Mutating a minibinder against a bacterial tryptophan–tRNA ligase

The target was a bacterial tryptophan–tRNA ligase, the enzyme that loads tryptophan onto its tRNA, possibly represented here by just one domain.

Target sequence: MGSSYYYSSSKPGISNLLTIYSIFSDIPIAKIEKEFKGKGYKIFKEKLTQLLIEKLEPFRQKKKELENQQALLEKILENGRKRAQIIASQAMKKVRKNMGLGKI

Starting binder, 78 residues: MSREIRALAAFVEAVKNLAEETGLEDPELDELVEELREKVSKEGFEDEDDIREQIEVYDILSKILEKAIAVILKDDDS

A model of the two together, with the target as the first chain:
């Protein structure tokens, strides 16, 4: 029964295209096969290409958003390191004075 | 294994198979595919502490998508 294979033309690439379309459209392969039944390979490729182009921009935007979050996090960490360095330096001066070691 | 990780693995496999079928060898695509597989296989991939890793994954995905579009357009130009 039945799976309808687009492999009947001996083109495994059609199965790969359906997989890619399904992943980015969130539509089950069986529905995609019904939607494009009788429309031909060229029309399917055009729709798939359009779908992938539309997905590029959100991926680039998400990367940029994460880059902004990373830059903010780095600023927070750097400020914490600077403050910790000041506190540690002041504590070491105190320890040296209390022990009479002076400037070593 | 999460559904997103399985979807990414299936996407990568489909793009690589498509490129092989069209005879379009692309060593850069092979490297991108391997990088993505390694990153999505790691424990803590979706961990918030791995922002740098997520940035790299989205960069790799964008490049693979660009190459997939090029392969699809070249496969049969009419």
């Amino acid at each position: 029964m039945g799976s309808s294979y687009y492999y009947s033309s001996s083109k495994p690439g059609i199965s790969n295209l359906l997989t890619i379309y399904s992943i980015f459209s969130d539509i089950p392969i069986a529905k995609i096969e019904k939607e494009f039944k009788g429309k031909g390979y060229k029309i399917f490729k055009e729709k798939l290409t359009q779908l992938l182009i539309e997905k590029l921009e959100p991926f680039r935007q998400k990367k940029k958003e994460l880059e902004n979050q990373q830059a903010l996090l780095e600023k927070i960490l750097e400020n914490g390191r600077k403050r910790a360095q000041i506190i540690a330096s002041q504590a070491m001066k105190k320890v040296r004075k209390n022990m009479g070691l002076g400037k070593i | 294994m999460s559904r997103e990780i399985r979807a990414l693995a299936a996407f990568v496999e489909a793009v690589k198979n498509l490129a092989e079928e069209t005879g379009l060898e692309d060593p850069e695509l092979d490297e991108l595919v391997e990088e993505l597989r390694e990153k999505v296989s790691k424990e803590g991939f979706e961990d918030e502490d791995d922002i740098r890793e997520q940035i790299e994954v989205y960069d790799i995905l964008s490049k693979i998508l660009e190459k997939a579009i090029a392969v699809i357009l070249k496969d049969d130009d009419s």

The site was largely helical. The binder's first helix lay along the target from Pro12 to Phe24, while its third followed the stretch from Lys45 to Gln70, where hydrophobic side chains mingle with charged ones. All structures and effects on binding came from computational prediction, not measurement. Each round mutated the parent, the best binder so far.

Round 1 combined Q54K, L65R and D76M. Binder Leu65 had rested against target Phe24, Leu52, Leu56 and Phe59, while Gln54 and Asp76 only grazed target Leu66 and Lys45. The set was predicted to be strongly deleterious, and the parent stayed. No reliable binding mode emerged, but a charge in that hydrophobic patch seemed the likeliest cause.

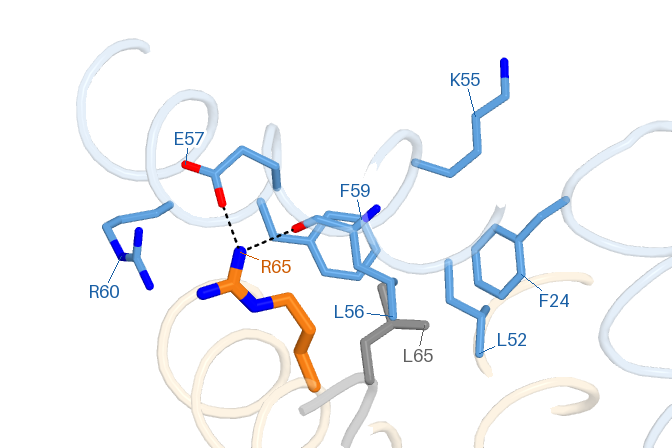
L65R near target Phe24, Leu52, Leu56 and Phe59, with the old side chain gray, the new one orange and target residues blue. These views use one predicted model apiece and draw its polar contacts as dashes; some don't hold up in repeat predictions, and the text doesn't count them.

Round 2 brought A14S, L18Y and D76M. In the first helix, Ala14 had touched target Asn16, Thr19 and Ile20, and Leu18 had met target Leu17; Asp76 skimmed target Lys45. The combination was predicted to be beneficial and became the parent. Ser14 kept the same neighbours, Tyr18 also reached target Gly13, and Met76 lay against target Lys45 and Glu46, though binder Asp75 lost its hydrogen bond to target Tyr41. Broader coverage by the larger side chains may explain the gain.

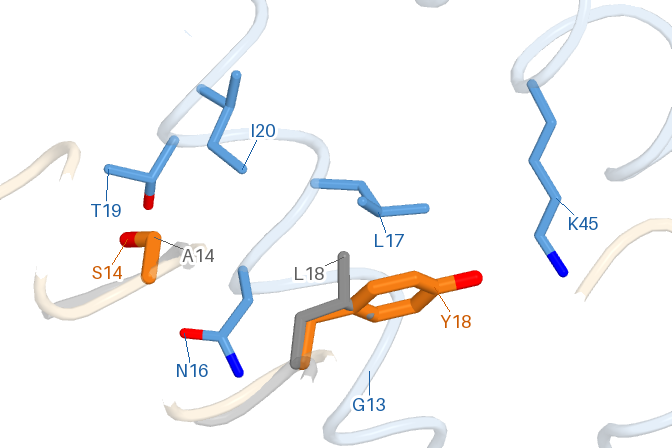
A14S and L18Y with target Gly13, Asn16, Leu17, Thr19 and Ile20.

Round 3 tried V15F and E66P. Val15 had contacted target Ile20, and Glu66 had touched target Leu56 and formed a salt bridge with Arg60. The pair was predicted to be deleterious and was dropped. Both nonpolar contacts survived, but the bridge went and binder Leu65 left target Leu52. Proline, lacking a backbone NH, may have disturbed the third helix.

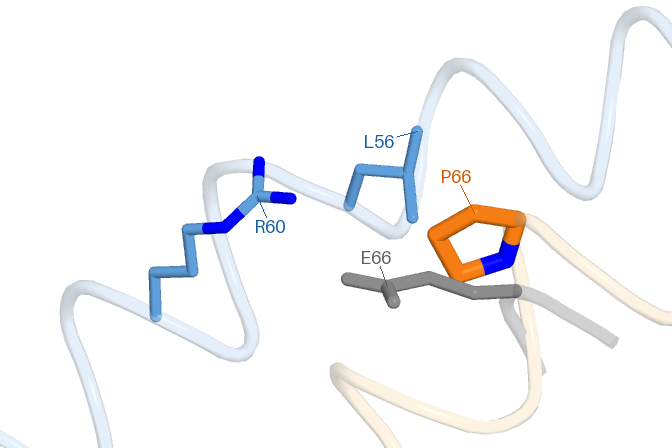
E66P beside target Leu56 and Arg60.

Round 4 paired R52H with I55T. Arg52 had brushed target Gln70, while Ile55 nestled among target Lys63, Leu66, Glu67 and Gln70. These were predicted to be strongly deleterious. His52 hydrogen-bonded to target Gln70, but Thr55 retained only Glu67, suggesting that a small polar residue covered this surface poorly.

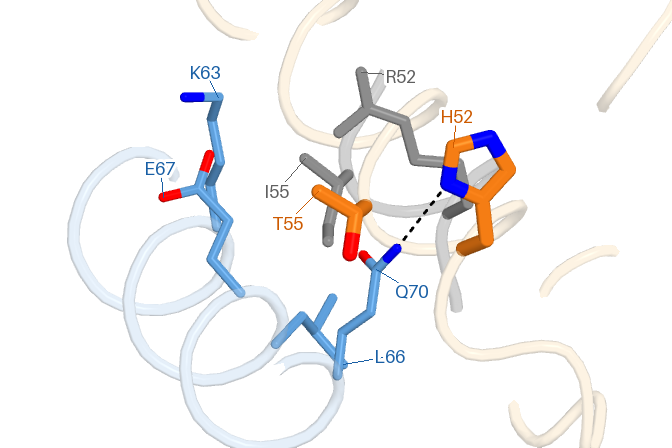
I55T and R52H with target Lys63, Leu66, Glu67 and Gln70.

Round 5 introduced E66S, L73I and D77E. Glu66 had bridged to target Arg60, Leu73 had touched target Thr49, and Asp77 had no stable partner. The result was predicted to be neutral, so the parent stayed. Ile73 kept its contact and Glu77 remained free. Ser66 gave up the salt bridge, which therefore looked dispensable.

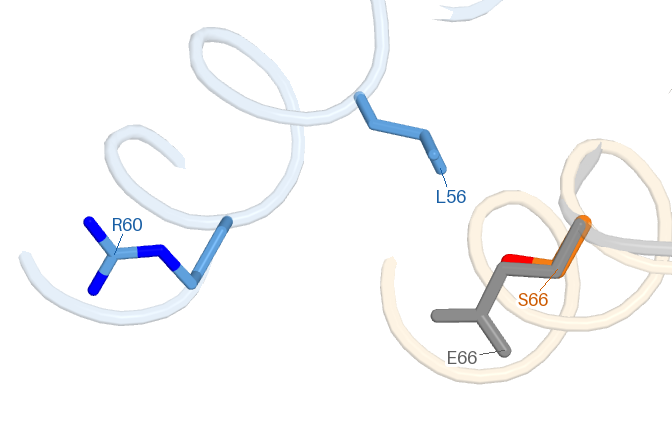
E66S beside target Leu56 and Arg60.

In round 6 came Y58E and the peripheral D77H. Tyr58 had spread across target Phe59, Lys62, Lys63 and Leu66. The changes were predicted to be deleterious. Glu58 held only target Lys62, and His77 found no partner. Despite the nearby lysines, a broad ring apparently suited this spot better than a negative charge.

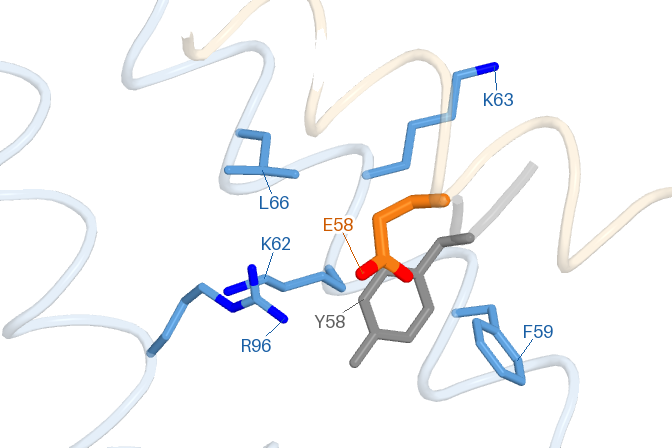
Y58E with target Phe59, Lys62, Lys63 and Leu66.

Round 7 made F11D and L65V. Phe11 had covered target Ile20 and Phe24, and Leu65 also met Phe24, along with target Leu52, Lys55, Leu56 and Phe59. The pair was predicted to be highly deleterious. Asp11 touched only target Ile23, and Val65 lost Phe24 and Lys55. Both helices thus let go of target Phe24, probably weakening a shared hydrophobic core.

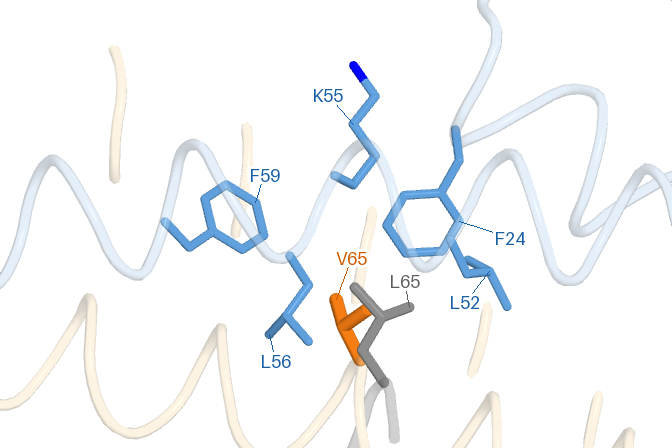
L65V among target Phe24, Leu52, Lys55, Leu56 and Phe59.

Round 8 combined A10N, where alanine had grazed target Thr19 and Ile23, with I55K, in the patch from target Lys63 to Gln70. This was predicted to be strongly deleterious. Asn10 scarcely reached the target. The binder's new lysine hydrogen-bonded to target Gln70 but left Lys63, perhaps repelled by the like charge.

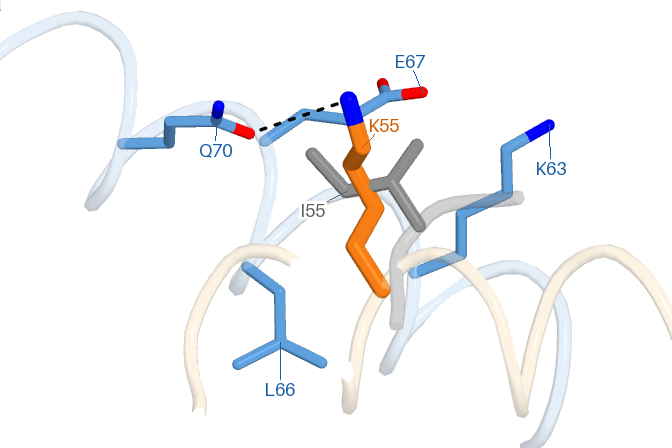
I55K with target Lys63, Leu66, Glu67 and Gln70.

Round 9 tested A10Q, L61Y and L65E. Ala10 had lain near target Ile23, Leu61 against target Phe59, and Leu65 in the hydrophobic patch. The trio was predicted to be severely deleterious. Gln10 reached target Ile23, but Tyr61 had no stable contact. Glu65 kept only Leu56 of its old target neighbours and took over the Arg60 salt bridge from binder Glu66, probably a poor exchange for the lost packing.

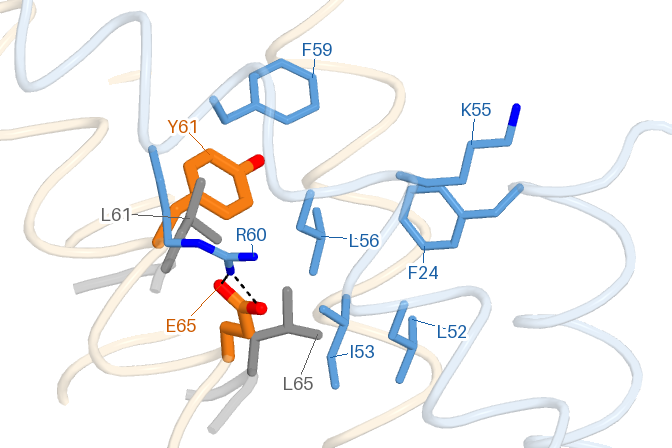
L65E and L61Y with target Phe24, Leu52, Leu56, Phe59 and Arg60.

Round 10 involved R52Q, I55A and L61F, at positions facing target Gln70, the Lys63–Gln70 patch and Phe59, respectively. Together they were predicted to be deleterious. Gln52 made a backbone hydrogen bond with target Gln70 and Phe61 added target Phe24. However, Ala55 held only target Leu66, and binder Leu65 lost target Lys55 and Phe59, losses that seemingly outweighed the gains.

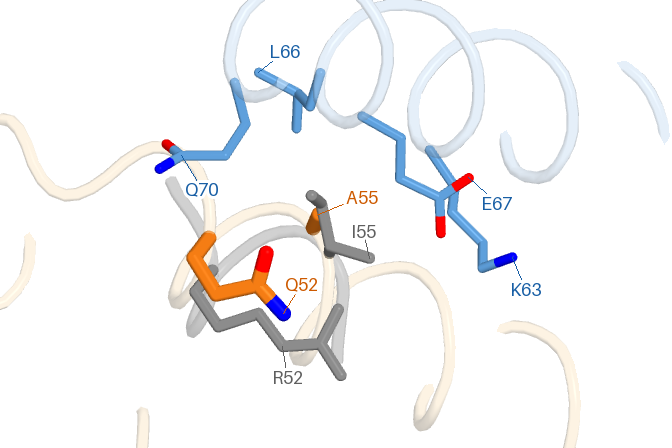
I55A and R52Q with target Lys63, Leu66, Glu67 and Gln70.

Round 11 joined I55K to E66F and L73T. Ile55 had occupied the Lys63–Gln70 patch on the target, Glu66 had met target Leu56 and Arg60, and Leu73 target Thr49. The set was predicted to be strongly deleterious. Thr73 kept its partner, Phe66 only skimmed target Leu56, and the new lysine lost target Lys63 and Gln70. Suspicion again fell on replacing Ile55, though it had never changed alone.

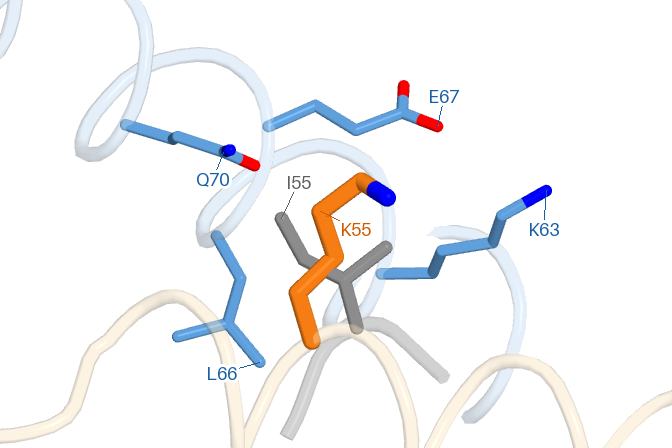
I55K with target Lys63, Leu66, Glu67 and Gln70.

Round 12 made R52I, I69V and D77A. Ile69 had sat against target Leu52 and Ile53, Arg52 had brushed target Gln70, and Asp77 was free. The outcome was predicted to be deleterious. The new residues kept the same neighbours, although binder Tyr58 lost target Lys63. The shorter valine may have fitted more loosely.

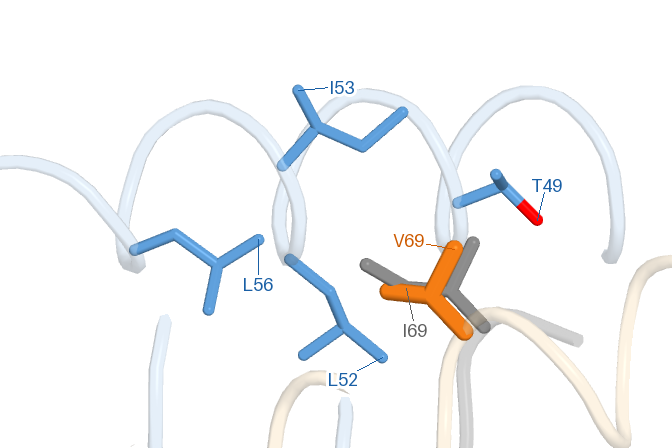
I69V with target Thr49, Leu52, Ile53 and Leu56.

Round 13 paired R3L with I69M. Arg3 had formed a salt bridge with Asp26 in a target loop, and Ile69 had met target Leu52 and Ile53. These were predicted to be highly deleterious. Leu3 lost the bridge, while Met69 kept both partners. Either the missing charge pair or methionine's flexible, unbranched shape could have been responsible.

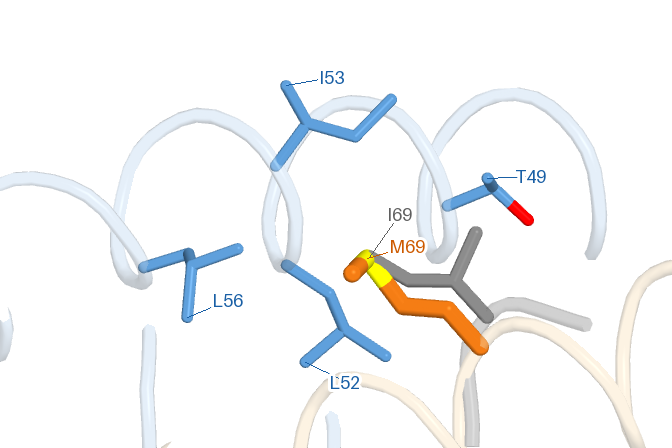
I69M with target Thr49, Leu52, Ile53 and Leu56.

Round 14 tried R52K and S62N. Arg52 had lightly touched target Gln70, and Ser62 likewise target Leu56, Phe59 and Arg60. The pair was predicted to be strongly deleterious. The lysine still only grazed the target. Asn62 hydrogen-bonded to the backbone of target Phe59 and Arg60, but binder Leu61 lost target Phe59 and Leu65 lost target Lys55. The amide may have unsettled the neighbouring packing.

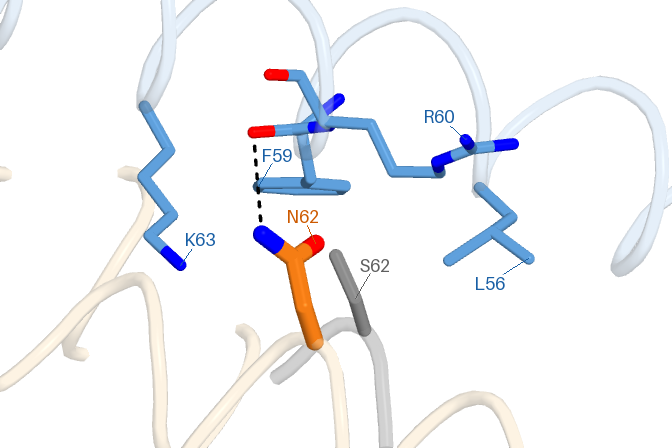
S62N with target Leu56, Phe59 and Arg60.

Round 15 brought V15P and D75E. Val15 had touched target Ile20, and Asp75 had made a salt bridge with target Lys45. This was predicted to be severely deleterious. Both interactions persisted, but packing shifted elsewhere, with binder Leu65 leaving target Leu52. Proline within the first helix was the more plausible cause.

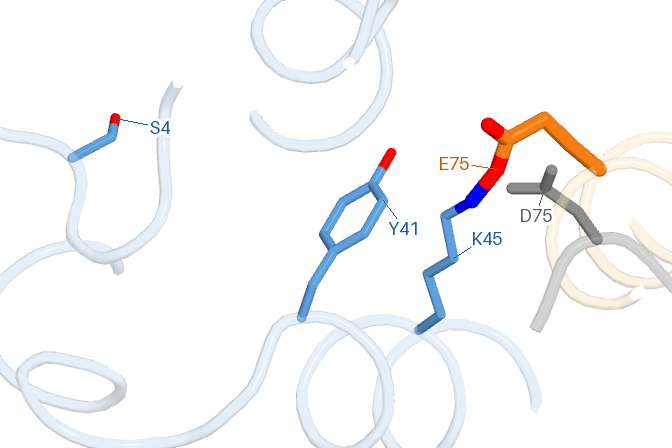
D75E near target Tyr41 and Lys45.

Round 16 combined E21R, E66D and L73F. Glu21 had touched target Pro12 and hydrogen-bonded to Asn16 and the Gly13 backbone; Glu66 had met target Leu56 and Arg60, and Leu73 target Thr49. They were predicted to be strongly deleterious. Arg21 hydrogen-bonded to target Ser15 and Asn16, and Asp66 kept the salt bridge. However, Phe73 disengaged and binder Leu65 lost target Leu52 and Lys55, so polar contacts apparently failed to compensate for poorer packing.

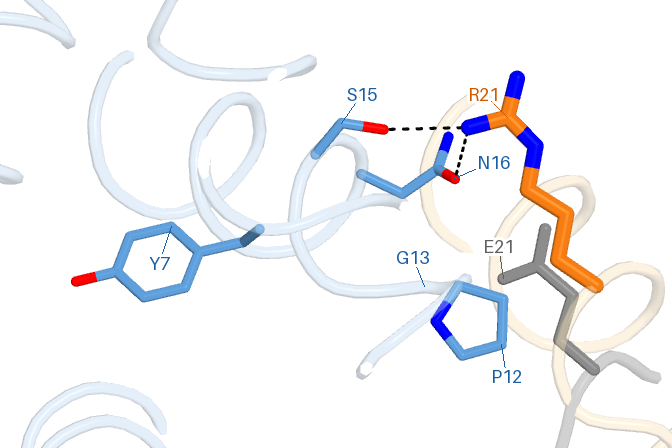
E21R with target Pro12, Gly13, Ser15 and Asn16.

Round 17 introduced F11L, S14A and M76D. Phe11 had covered target Ile20 and Phe24, Ser14 target Asn16, Thr19 and Ile20, and Met76 target Lys45 and Glu46. The set was predicted to be highly deleterious. Leu11 kept its partners, but Ala14 lost target Asn16 and Asp76 barely reached Lys45. The smaller residue at 11, the reversions at 14 and 76, or both could have mattered.

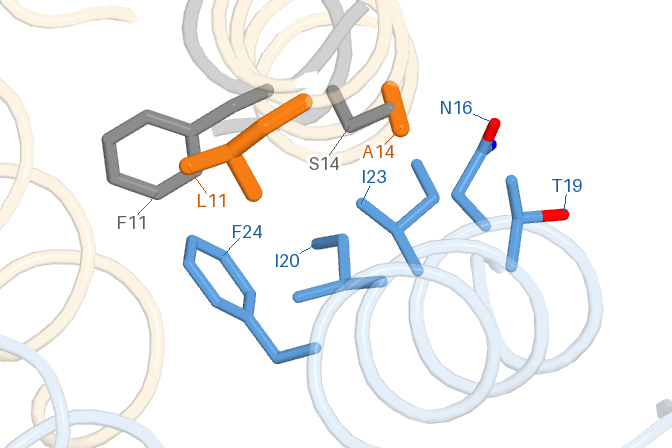
S14A and F11L with target Asn16, Thr19, Ile20 and Phe24.

Round 18 made F11M, S14D and I69L. Phe11 and Ser14 had flanked target Ile20, and Ile69 had met target Leu52 and Ile53. These were predicted to be strongly deleterious, and the parent stayed. No trustworthy complex emerged to explain why, though reshaping hydrophobic contacts on both helices while adding a charge beside target Ile20 may have been too disruptive.

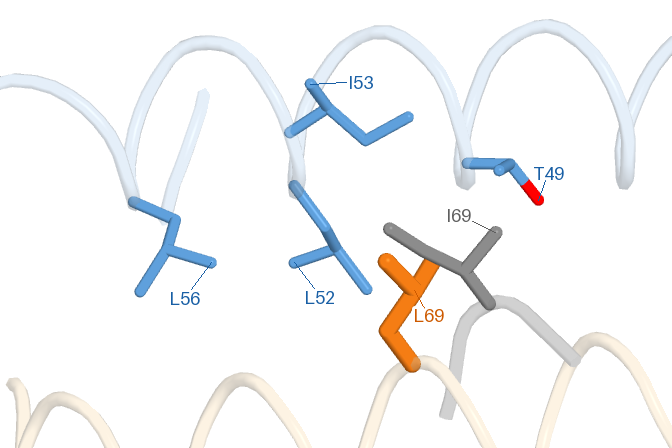
I69L with target Thr49, Leu52, Ile53 and Leu56.

Round 19 paired A10L with S62L. Ala10 had only brushed target Thr19 and Ile23, and Ser62 target Leu56, Phe59 and Arg60. The pair was predicted to be beneficial and became the parent. Both leucines settled against those same residues, although binder Glu66 lost target Leu56 and Met76 lost target Glu46. They probably filled nonpolar gaps that the polar replacements had suited less well, but their separate contributions were unresolved.

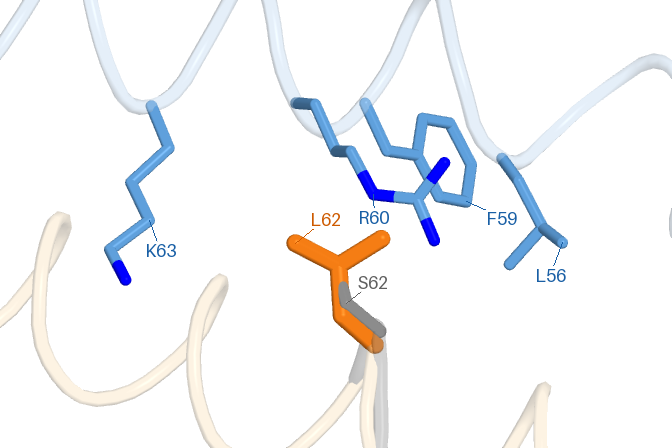
S62L with target Leu56, Phe59 and Arg60.

That design was the best overall. Carrying A10L, A14S, L18Y, S62L and D76M, it had a confidently modelled interface and was predicted to be far better than the start.

Final binder: MSREIRALALFVESVKNYAEETGLEDPELDELVEELREKVSKEGFEDEDDIREQIEVYDILLKILEKAIAVILKDMDS

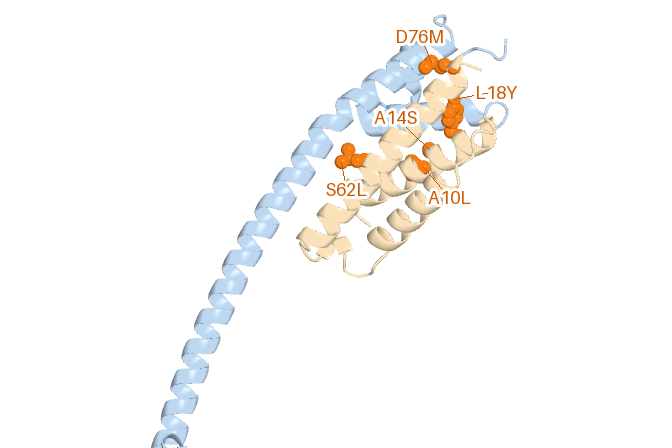
The final complex, with the target pale blue, the binder pale orange and side chains that differ from the start as orange spheres.

Overall, the predictions favored continuous hydrophobic cover of the target, with the caveat that mutations always came in groups. The core appeared to rest on binder Phe11 over target Ile20 and Phe24, Leu65 in the Phe24–Leu52–Leu56–Phe59 patch, and Ile69 against target Leu52 and Ile53. Further along, branched Ile55 and aromatic Tyr58 covered target Leu66 and the neighbouring lysine stems. Around these, the predictions favored leucines at binder positions 10 and 62, a small serine at 14, and the larger Tyr18 and Met76.

They argued against proline within either contacting helix and against charged or smaller residues at binder positions 11, 55, 58 and 65; even conservative swaps at 11 and 69 appeared only in deleterious sets. Binder Arg3, paired with target Asp26, seemed worth keeping, whereas Glu66's bridge to target Arg60 looked optional. New hydrogen bonds and salt bridges did not rescue designs that gave up hydrophobic packing.